# A nanobody on the AdhR surface: residue changes and their predicted effects

The surface in question was a patch on HTH-type transcriptional regulator AdhR from Hungatella hathewayi, built from helices and neighbouring loops, with greasy side chains set among charged ones. The binder was a nanobody, numbered here sequentially along the chain. Everything below, structures and binding outcomes alike, came from computational prediction; nothing was measured.

Target sequence: MMKKYGIKEVSEIMDIPSSTLRYYEKTGLIDDVERDKNGLRLYDETQLKRLMGIKCFKETGLPIAKIFEFYQYEDNLETHIDDIISLIEGHERELTARIERMQEQLQHIRHKVRFYHGIQDAIENGREWPDFKDFACPAAGSAFESFAPERCKAGIQEHPERDGERLPPPPERLREASPV

Starting nanobody: QVQLQESGGGLVQPGGSLRLSCAASGLFSDILLMGWFRQAPGKEREFVAMIWIKINRTDYADSVKGRFTISRDNGKNTVYLQMDSLKPEDTAVYYCAARSFFSGLSTNPESYDSWGQGTQVTVSS

Here is the predicted structure of the unmutated complex.
């Protein structure tokens, strides 16, 4: 026997507000939602599967209009197989590009993590703080160019590599490790 | 890439009790369901019990209703199978399974995307 779920259970399972679930039904994004004898919505695993797909599309940045198109095509799959492939391939390309940009940003954050751990170690052991020149200029055209120090930016670069005029270390007792 | 680790299997006399545990770890999406399946020699895996992680709903195979109880830790991805009034026909390898996507019926083993290695339960005098 196929199990049935009420709207509150589905909202909790899917982390989707009940108002959004009602909107999805009203707009036809999900359909065939049964009602019990009291008129309350009953979802089965077929609707839960569709809701998970919608959630995945939203979380990966597919616009709501494209999610509607996807399910319109899927409801008439034999007629629209080329349309659905085109939509999904386009989404794959956009998502791949976004992941690559995020991976570049992650590498920058990892460098910051190492730098601030270096400061922490220096404070705890009475050593000199790490030098900013270990923070290399990002390559031109990279996603990180906008984070570069002014000396690394176009037309002002003093050296292509290691343009690391050494900054004086901060005064030891005036150094702040808290939020900047 | 959910990692599942079962424990608690063993040898027990008819009428005895065992408690199995399954802990989920590793990189994963939110787990929706966890469950137990069992496989006797020469038979296919069969559904035993499952529990939704986020809501208070459980289900059991008819053969174990009233004897087995599935439960979970609050705030953790660990489930337990309390097995009481054990019978020789309960002898099997018990597998923990987890499901992060909907791909079929919750009683169908093909609907689960992560599996433990299994733990032997033997009920004999």
């Amino acid at each position: 026997m196929m199990k049935k779920y009420g709207i509150k259970e589905v909202s909790e399972i899917m982390d989707i507000p009940s108002s959004t679930l009602r909107y999805y039904e009203k707009t036809g994004l999900i359909d065939d939602v049964e009602r019990d004898k009291n008129g309350l919505r009953l979802y089965d695993e077929t609707q839960l599967k569709r809701l998970m797909g919608i959630k995945c599309f939203k979380e990966t940045g597919l616009p709501i209009a494209k999610i509607f198109e996807f399910y319109q095509y899927e409801d008439n799959l034999e007629t629209h197989i080329d349309d659905i492939i085109s939509l999904i391939e386009g989404h794959e390309r956009e998502l791949t590009a976004r992941i690559e940009r995020m991976q570049e940003q992650l590498q920058h954050i990892r460098h910051k993590v190492r730098f601030y751990h270096g400061i922490q170690d220096a404070i705890e052991n009475g050593r000199e703080w790490p030098d900013f020149k270990d923070f290399a200029c990002p390559a031109a055209g990279s996603a990180f160019e906008s984070f570069a120090p002014e000396r690394c930016k176009a037309g002002i670069q003093e050296h292509p590599e290691r343009d690391g005029e050494r900054l004086p270390p901060p005064p030891e007792r005036l150094r702040e490790a808290s939020p900047v | 890439q959910v990692q599942l680790q079962e424990s608690g299997g063993g040898l027990v006399q008819p009428g005895g009790s065992l408690r199995l545990s399954c802990a989920a770890s590793g990189l994963f999406s939110d787990i929706l369901l966890m469950g137990w399946f069992r496989q006797a020699p020469g038979k296919e895996r069969e559904f035993v019990a499952m529990i939704w992680i986020k809501i208070n709903r459980t289900d059991y195979a008819d053969s174990v209703k009233g004897r087995f109880t599935i439960s979970r830790d609050n705030g953790k991805n660990t489930v337990y199978l309390q097995m009481d009034s054990l019978k020789p026909e309960d002898t099997a390898v018990y597998y923990c399974a987890a499901r992060s996507f909907f791909s079929g019926l919750s009683t169908n083993p093909e609907s689960y995307d992560s599996w433990g290695q299994g733990t032997q339960v033997t009920v004999s005098s």

On the target, Ile13, Leu48 and Met52 supplied the greasy part of the patch, Glu9 and Glu45 the negative charge, and Lys3, Lys4 and Tyr5 a polar loop edge. In the starting nanobody, Trp52, Ile55, Arg57 and Asp59 of CDR2 covered Ile13, Glu9 and the loop. Phe102 of CDR3 lay on Leu48, Lys49 and Met52, Ser106 hydrogen-bonded to Glu45, and Leu32 of CDR1 rested on Met52. That was the first template.

## Trial 1: I55T, F102Q, G104D

The first mutations were I55T in CDR2, with F102Q and G104D in CDR3. Ile55 had rested on the target's Glu9 and Ile13, Phe102 on Leu48, Lys49 and Met52, and Gly104 had only grazed Glu45. Predicted call: the triple mutation greatly reduced binding, and the template stayed. The model could not place the variant reliably, so there were no new contacts to read. One plausible factor was the swap of greasy Phe102 for polar glutamine over a largely greasy area, though the three mutations were never separated.

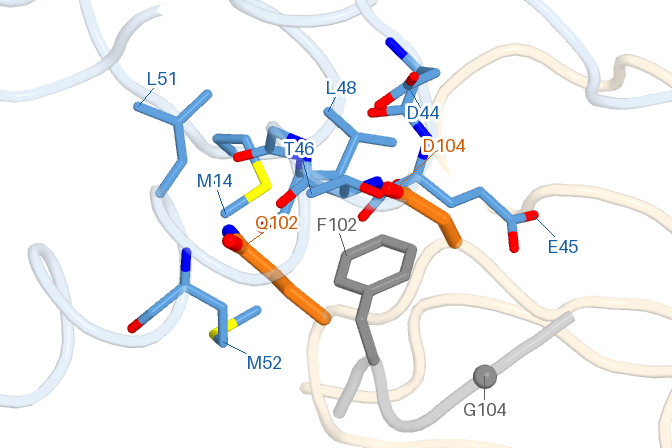
F102Q and G104D laid onto the earlier design's pose, old side chains gray, new ones orange, and target residues including Glu45, Leu48 and Met52 blue. These views use one predicted model apiece and draw its polar contacts as dashes; the discussion ignores those that don't recur across predictions.

## Trial 2: L105F, T107D

Next came two CDR3 mutations, L105F and T107D. Leu105 had made only slight contact with the target's Glu45, and Thr107 had no steady partner. In this variant, recognition of the target was predicted to be improved over the template, so both mutations were carried forward. Phe105 now lay firmly against Glu45, while Asp107 still had no steady contact. Elsewhere, Leu32 let go of Met52, and Arg57 lost its packing on Glu9 but kept the salt bridge. The larger side chain at 105 probably helped, but the pair was tested only together.

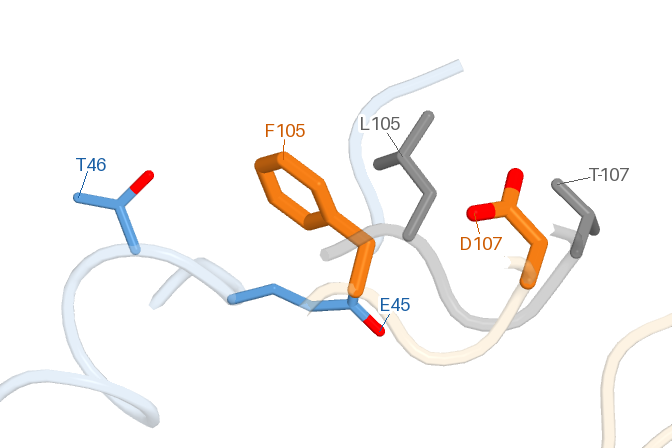
L105F and T107D, with the target's Glu45 and Thr46.

## Trial 3: R57E, S103F

The mutations here were R57E in CDR2 and S103F in CDR3. Arg57 had been busy: a hydrogen bond to the backbone of the target's Lys4, packing on Tyr5, and a salt bridge with Glu9. Ser103 had just skimmed Lys49. Under this variant, interaction with the target was predicted to be strongly disfavoured, and the template stayed. No trustworthy pose emerged. Glutamate at 57 would have put a negative charge where Arg57 had paired with Glu9, a likely source of repulsion, although S103F may have contributed.

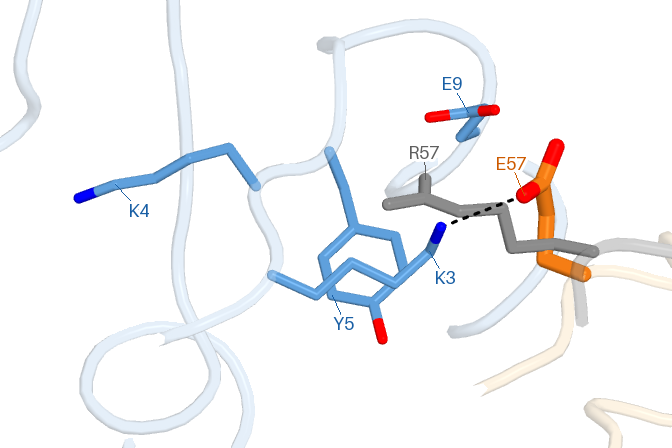
R57E, with the target's Lys3, Lys4, Tyr5 and Glu9.

## Trial 4: W52L, F101N

Two aromatic residues changed: W52L in CDR2 and F101N in CDR3. Trp52 had hydrogen-bonded to the target's Tyr5 and packed on Tyr5, Ile13 and Leu48; Phe101 had packed on Met52 and Cys56. The predicted outcome for binding was a decline, and the template was kept. Leu52 held on to Tyr5 alone, and Asn101 only brushed Met52. Phe102 moved towards Ile13 and Met14, giving up Glu45 and Met52, while Phe105 picked up Met2. Both replacements were smaller and non-aromatic, which probably cost greasy contact, but the shares of the two could not be told apart.

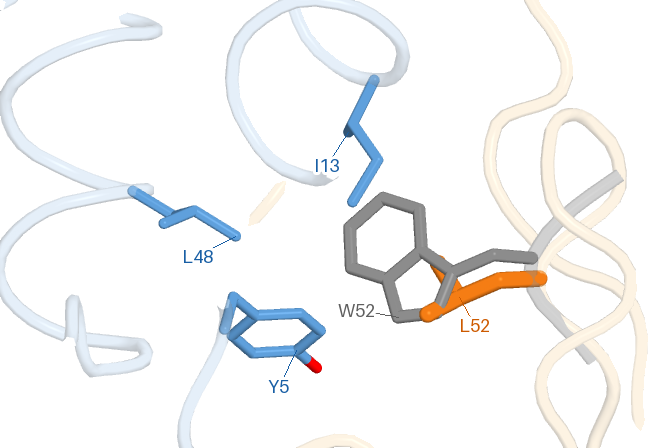
W52L, with the target's Tyr5, Ile13 and Leu48.

## Trial 5: N56G, S100T

The mutations were N56G in CDR2 and S100T in CDR3. Neither Asn56 nor Ser100 had a steady contact with the target. Per the model, this pair probably enhanced recognition of the target, and it joined the template. Gly56 and Thr100 touched nothing steadily either, so the contacts did not explain the gain.

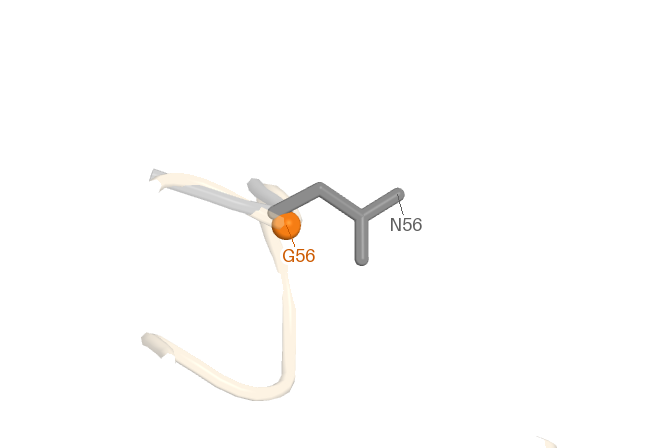
N56G, with no target residue close enough to be drawn.

## Trial 6: F101L, F102Q, S106Q

Three CDR3 positions changed at once: F101L, F102Q and S106Q. Phe101 had packed on the target's Met52 and Cys56, and Phe102 on Glu45, Leu48, Lys49 and Met52. Ser106 had hydrogen-bonded to Lys3 and Glu45, with a further backbone hydrogen bond to Glu45. What happened to predicted binding was that it went down sharply; the template stood. Leu101 lost steady contact, Gln102 only grazed Met52, and Gln106 packed on Glu45 without the hydrogen bonds. Met50 in CDR2 also came away from Lys3. Losing two aromatic side chains from a greasy area probably mattered, alongside the changes at 106.

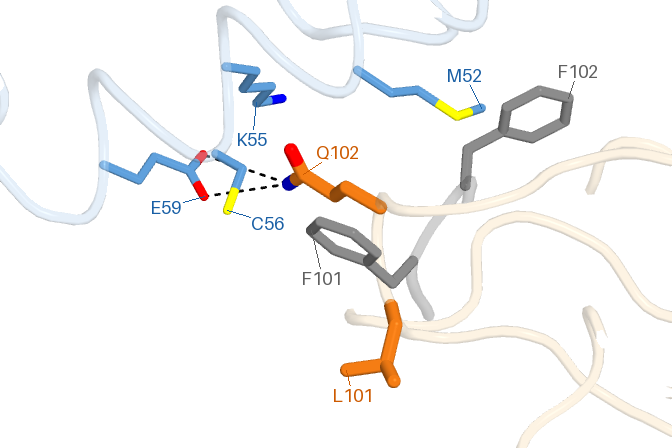
F101L and F102Q, the old binder laid onto the new pose, with the target's Met52, Lys55, Cys56 and Glu59.

## Trial 7: F28V, F101Y

F28V in CDR1 was paired with F101Y in CDR3. Phe28 had no steady contact, while Phe101 had packed on the target's Met52 and Cys56. Predicted call: the pair did about nothing to binding, and the template was left alone. Val28 stayed out of contact, and Tyr101 kept Met52 but not Cys56. Tyrosine is still a large aromatic, which probably explains why it was tolerated.

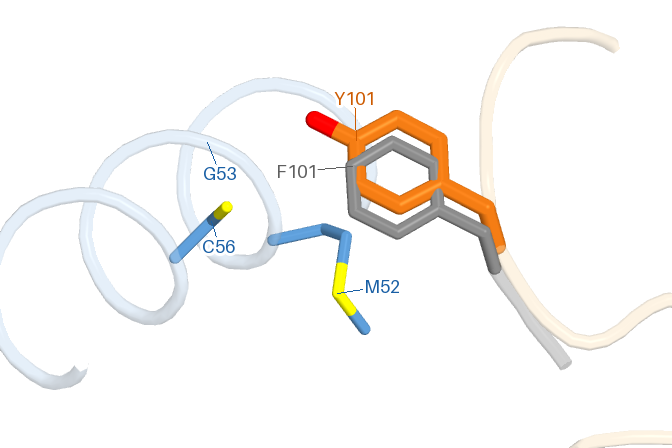
F101Y, with the target's Met52, Gly53 and Cys56.

## Trial 8: R99I, F101Y, P109E

F101Y returned, now with R99I and P109E, all in CDR3. Phe101 had packed on the target's Met52 and Cys56; Arg99 and Pro109 had touched nothing steadily. In this variant, recognition of the target was predicted to be better than in the template, and all three mutations were carried forward. Tyr101 held both Met52 and Cys56, and Ile99 and Glu109 remained without contacts. The contacts therefore left the gain unexplained, and no single mutation could claim it.

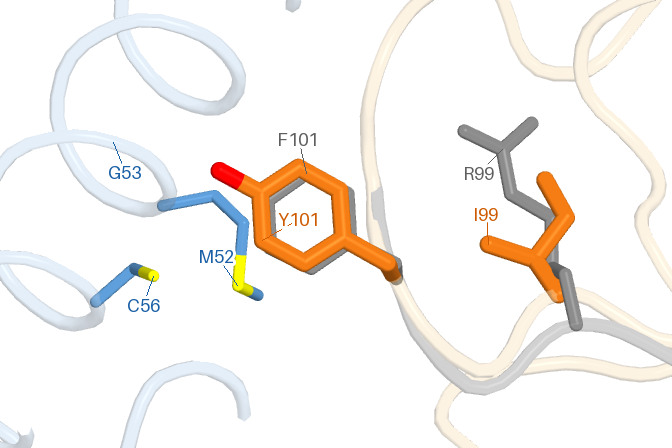
R99I and F101Y, with the target's Met52, Gly53 and Cys56.

## Trial 9: I55W, R57D, D107Q

The mutations were I55W and R57D in CDR2, plus D107Q in CDR3. Ile55 had packed on the target's Glu9, Glu12 and Ile13. Arg57 had bonded to the Lys4 backbone, packed on Tyr5 and paired with Glu9; Asp107 had lightly touched Lys3. Under this variant, interaction with the target was predicted to be strongly disfavoured, so the template stayed. The pose was too uncertain to interpret. Aspartate at 57 would probably have repelled Glu9, though Trp55 was an equally open suspect.

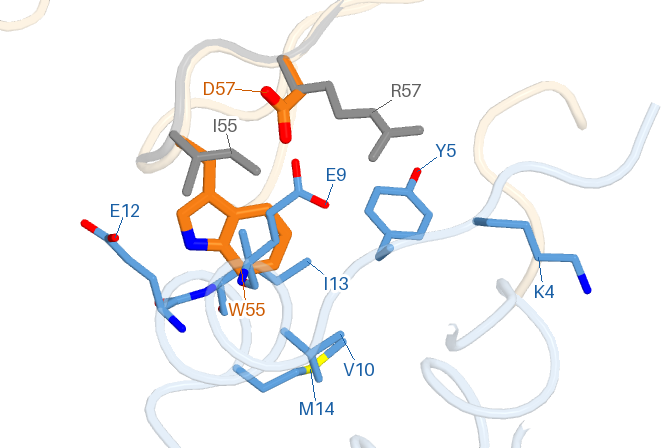
I55W and R57D laid onto the earlier design's pose, with target residues including Tyr5, Glu9, Glu12 and Ile13.

## Trial 10: I55V, R57P, D107A

The same three positions changed again, to I55V, R57P and D107A. The old residues had the contacts just described: Ile55 on the target's helix, Arg57 at Lys4, Tyr5 and Glu9, Asp107 lightly at Lys3. The predicted outcome for binding was a steep decline, and the template was kept. Val55 retained Glu12 and Ile13 but lost Glu9. Pro57 packed on Tyr5 and Glu9, and Ala107 touched nothing steadily. Around Lys3, the Asp59 salt bridge, the Met50 packing and the Ser106 hydrogen bond all disappeared, while the backbone of Thr58 gained a hydrogen bond. Proline carries no charge to pair with Glu9, a probable part of the loss.

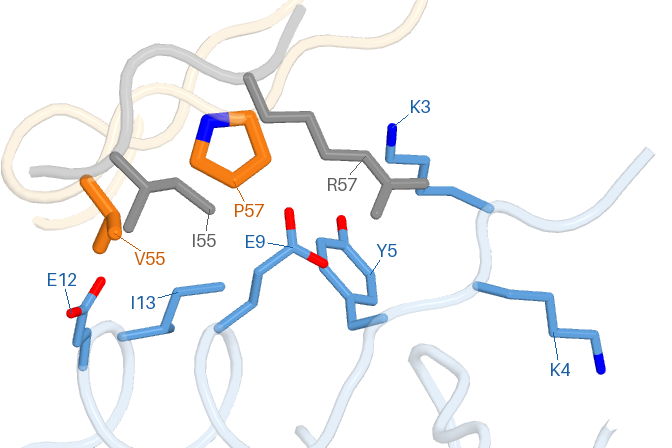
I55V and R57P, with the target's Lys3, Lys4, Tyr5, Glu9, Glu12 and Ile13.

## Trial 11: M34V, T58A, E110S

M34V in CDR1, T58A in CDR2 and E110S in CDR3 came together. None of the three old residues had a steady contact with the target. Per the model, the set probably left recognition of the target about intact, and the template did not change. The new residues made no steady contacts either, consistent with the flat result.

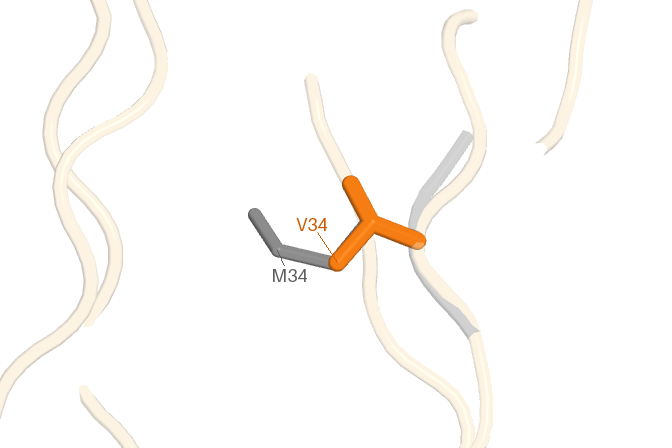
M34V, with no target residue close enough to be drawn.

## Trial 12: R57I, S106A

R57I in CDR2 joined S106A in CDR3. Arg57 had its bond to the Lys4 backbone, its packing on Tyr5 and its salt bridge with the target's Glu9. Ser106 had hydrogen bonds to Lys3 and Glu45, including one from its backbone to Glu45. What happened to predicted binding was that it fell a long way; the template stayed. Ile57 packed on Lys3, Tyr5 and Glu9, and Ala106 kept only the backbone hydrogen bond. Met50 and Asp59 both lost Lys3. Contact alone was evidently not enough: neither new side chain could form the polar bonds of the old one, a likely reason for the drop.

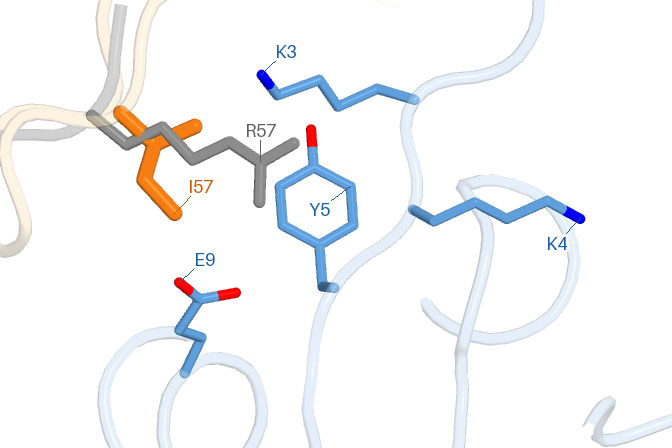
R57I, with the target's Lys3, Lys4, Tyr5 and Glu9.

## Trial 13: I55W, Y101F, G104L

The mutations were I55W in CDR2, with Y101F and G104L in CDR3. Ile55 had packed on the target's Glu9, Glu12 and Ile13, Tyr101 on Met52 and Cys56, and Gly104 had lightly touched Lys49. Predicted call: the trio greatly reduced binding, and the template held. Again there was no dependable pose. Phe101 had served in earlier templates, so suspicion fell more on the bulk added at 55 and 104, without separating them.

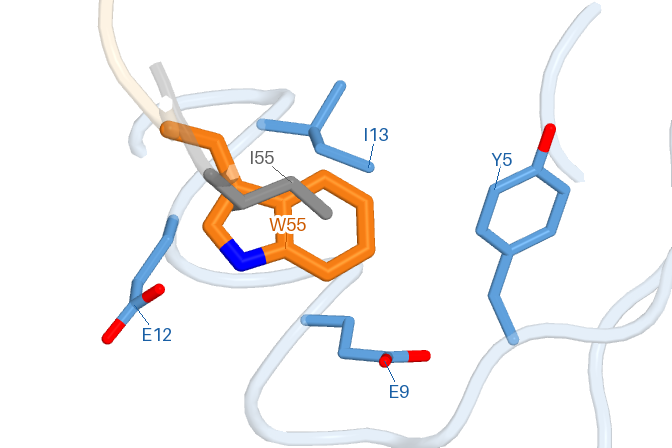
I55W, with the target's Tyr5, Glu9, Glu12 and Ile13.

## Trial 14: L32F, D59N, S106E

One mutation fell in each CDR: L32F, D59N and S106E. Leu32 had skimmed the target's Ile13 and Met52, Asp59 had packed on and paired with Lys3, and Ser106 had hydrogen-bonded to Lys3 and Glu45. In this variant, recognition of the target was predicted to be far poorer than in the template, which stayed. Phe32 packed properly on Ile13 and Met52. Asn59 still packed on Lys3 but lost the salt bridge, and Met50 left Lys3. Glu106 gained a salt bridge with Lys3 and a hydrogen bond to Tyr5, yet sat close to Glu45, where like charges probably repelled.

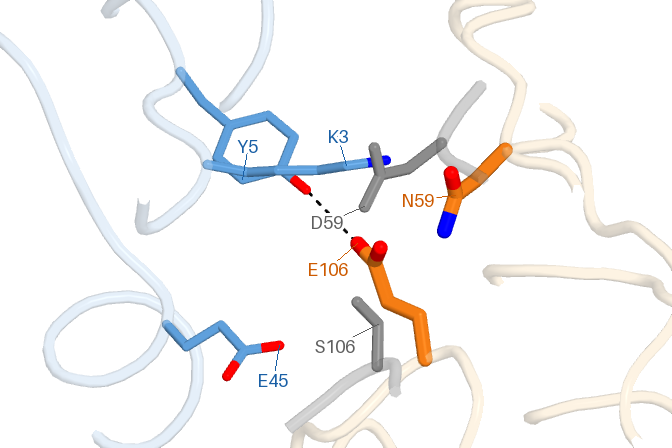
D59N and S106E, with the target's Lys3, Tyr5 and Glu45.

## Trial 15: R57K, Y101E, D107S

R57K in CDR2 came with Y101E and D107S in CDR3. Arg57 had its usual contacts with the target's Lys4, Tyr5 and Glu9, Tyr101 had packed on Met52 and Cys56, and Asp107 had grazed Lys3. Under this variant, interaction with the target was predicted to be disfavoured, and the template stayed. Lys57 reproduced the backbone hydrogen bond, the Tyr5 packing and the salt bridge, and also packed on Glu9. Lys54 gained Glu12. Glu101 and Ser107, however, had no steady contacts. Charged glutamate in place of an aromatic beside Met52 was the likelier problem.

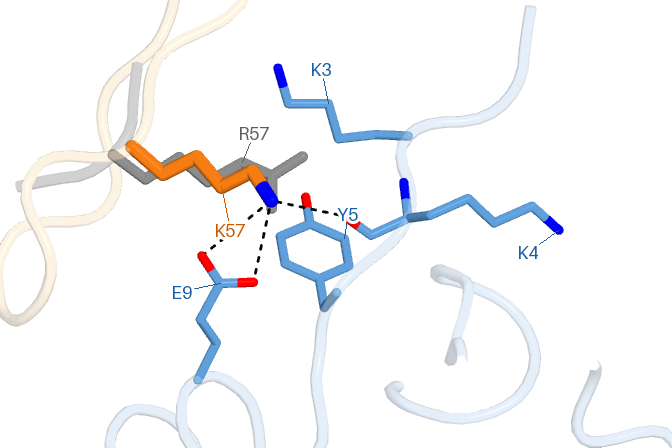
R57K, with the target's Lys3, Lys4, Tyr5 and Glu9.

## Trial 16: M50E, K54H, S106Y

The mutations were M50E and K54H in CDR2 and S106Y in CDR3. Met50 had packed on the target's Lys3, Lys54 had lightly touched Glu12 and Asp15, and Ser106 had hydrogen-bonded to Lys3 and Glu45. The predicted outcome for binding was a large decline, and the template was kept. No reliable pose came back. Tyrosine is much bulkier than serine and may not have fitted at 106, but the other two mutations clouded the reading.

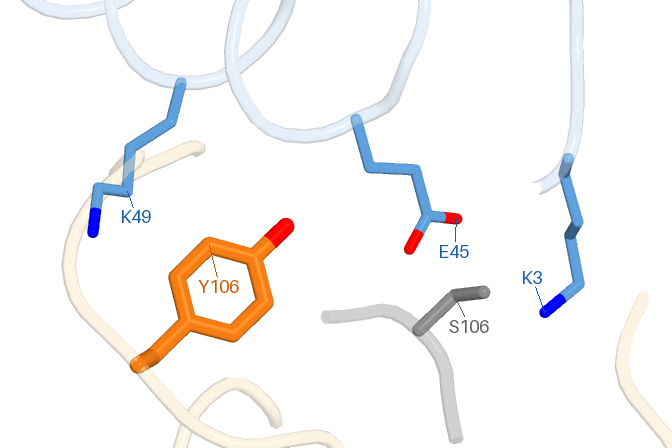
S106Y laid onto the earlier design's pose, with the target's Lys3, Glu45 and Lys49.

## What this target wants from a binder

The overall best was the template formed in trial 8, predicted to bind far better than the starting nanobody. It carried N56G, R99I, S100T, F101Y, L105F, T107D and P109E.

Final nanobody: QVQLQESGGGLVQPGGSLRLSCAASGLFSDILLMGWFRQAPGKEREFVAMIWIKIGRTDYADSVKGRFTISRDNGKNTVYLQMDSLKPEDTAVYYCAAITYFSGFSDNEESYDSWGQGTQVTVSS

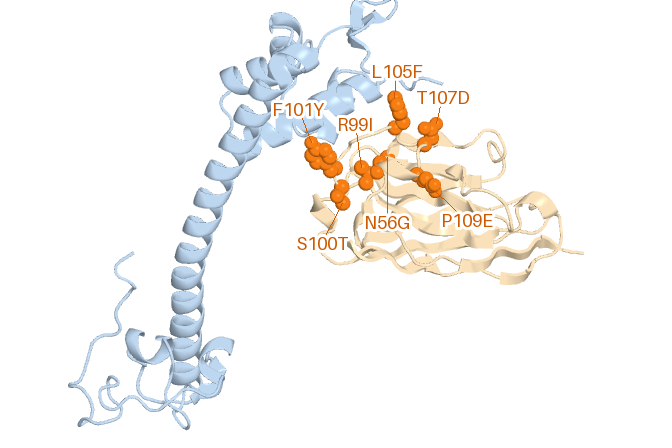
The whole final complex, target pale blue and binder pale orange, with the side chains that differ from the start as orange spheres.

The predictions favored a positive charge at 57, facing the target's Glu9. Acidic, proline and isoleucine replacements all came with large predicted losses; lysine kept the contacts, but its company left its own worth unclear. They favored large aromatics at 101 and 102 over the Leu48 and Met52 area: phenylalanine and tyrosine both served at 101, while asparagine, leucine and glutamate came with losses, as did glutamine at 102. Trp52 and Phe105 fitted the same preference, on thinner evidence.

Position 106 favored a small polar serine between Lys3 and Glu45, since glutamine, alanine, glutamate and tyrosine all appeared in variants that fared much worse. Ile55 was best left alone, and an acid at 59 suited Lys3, though neither was tested in isolation. The advice, then, is to avoid negative charge near Glu9 or Glu45 and polar replacements over the greasy patch. Positions without target contacts were freer to vary, and some took part in predicted gains that the contacts could not explain.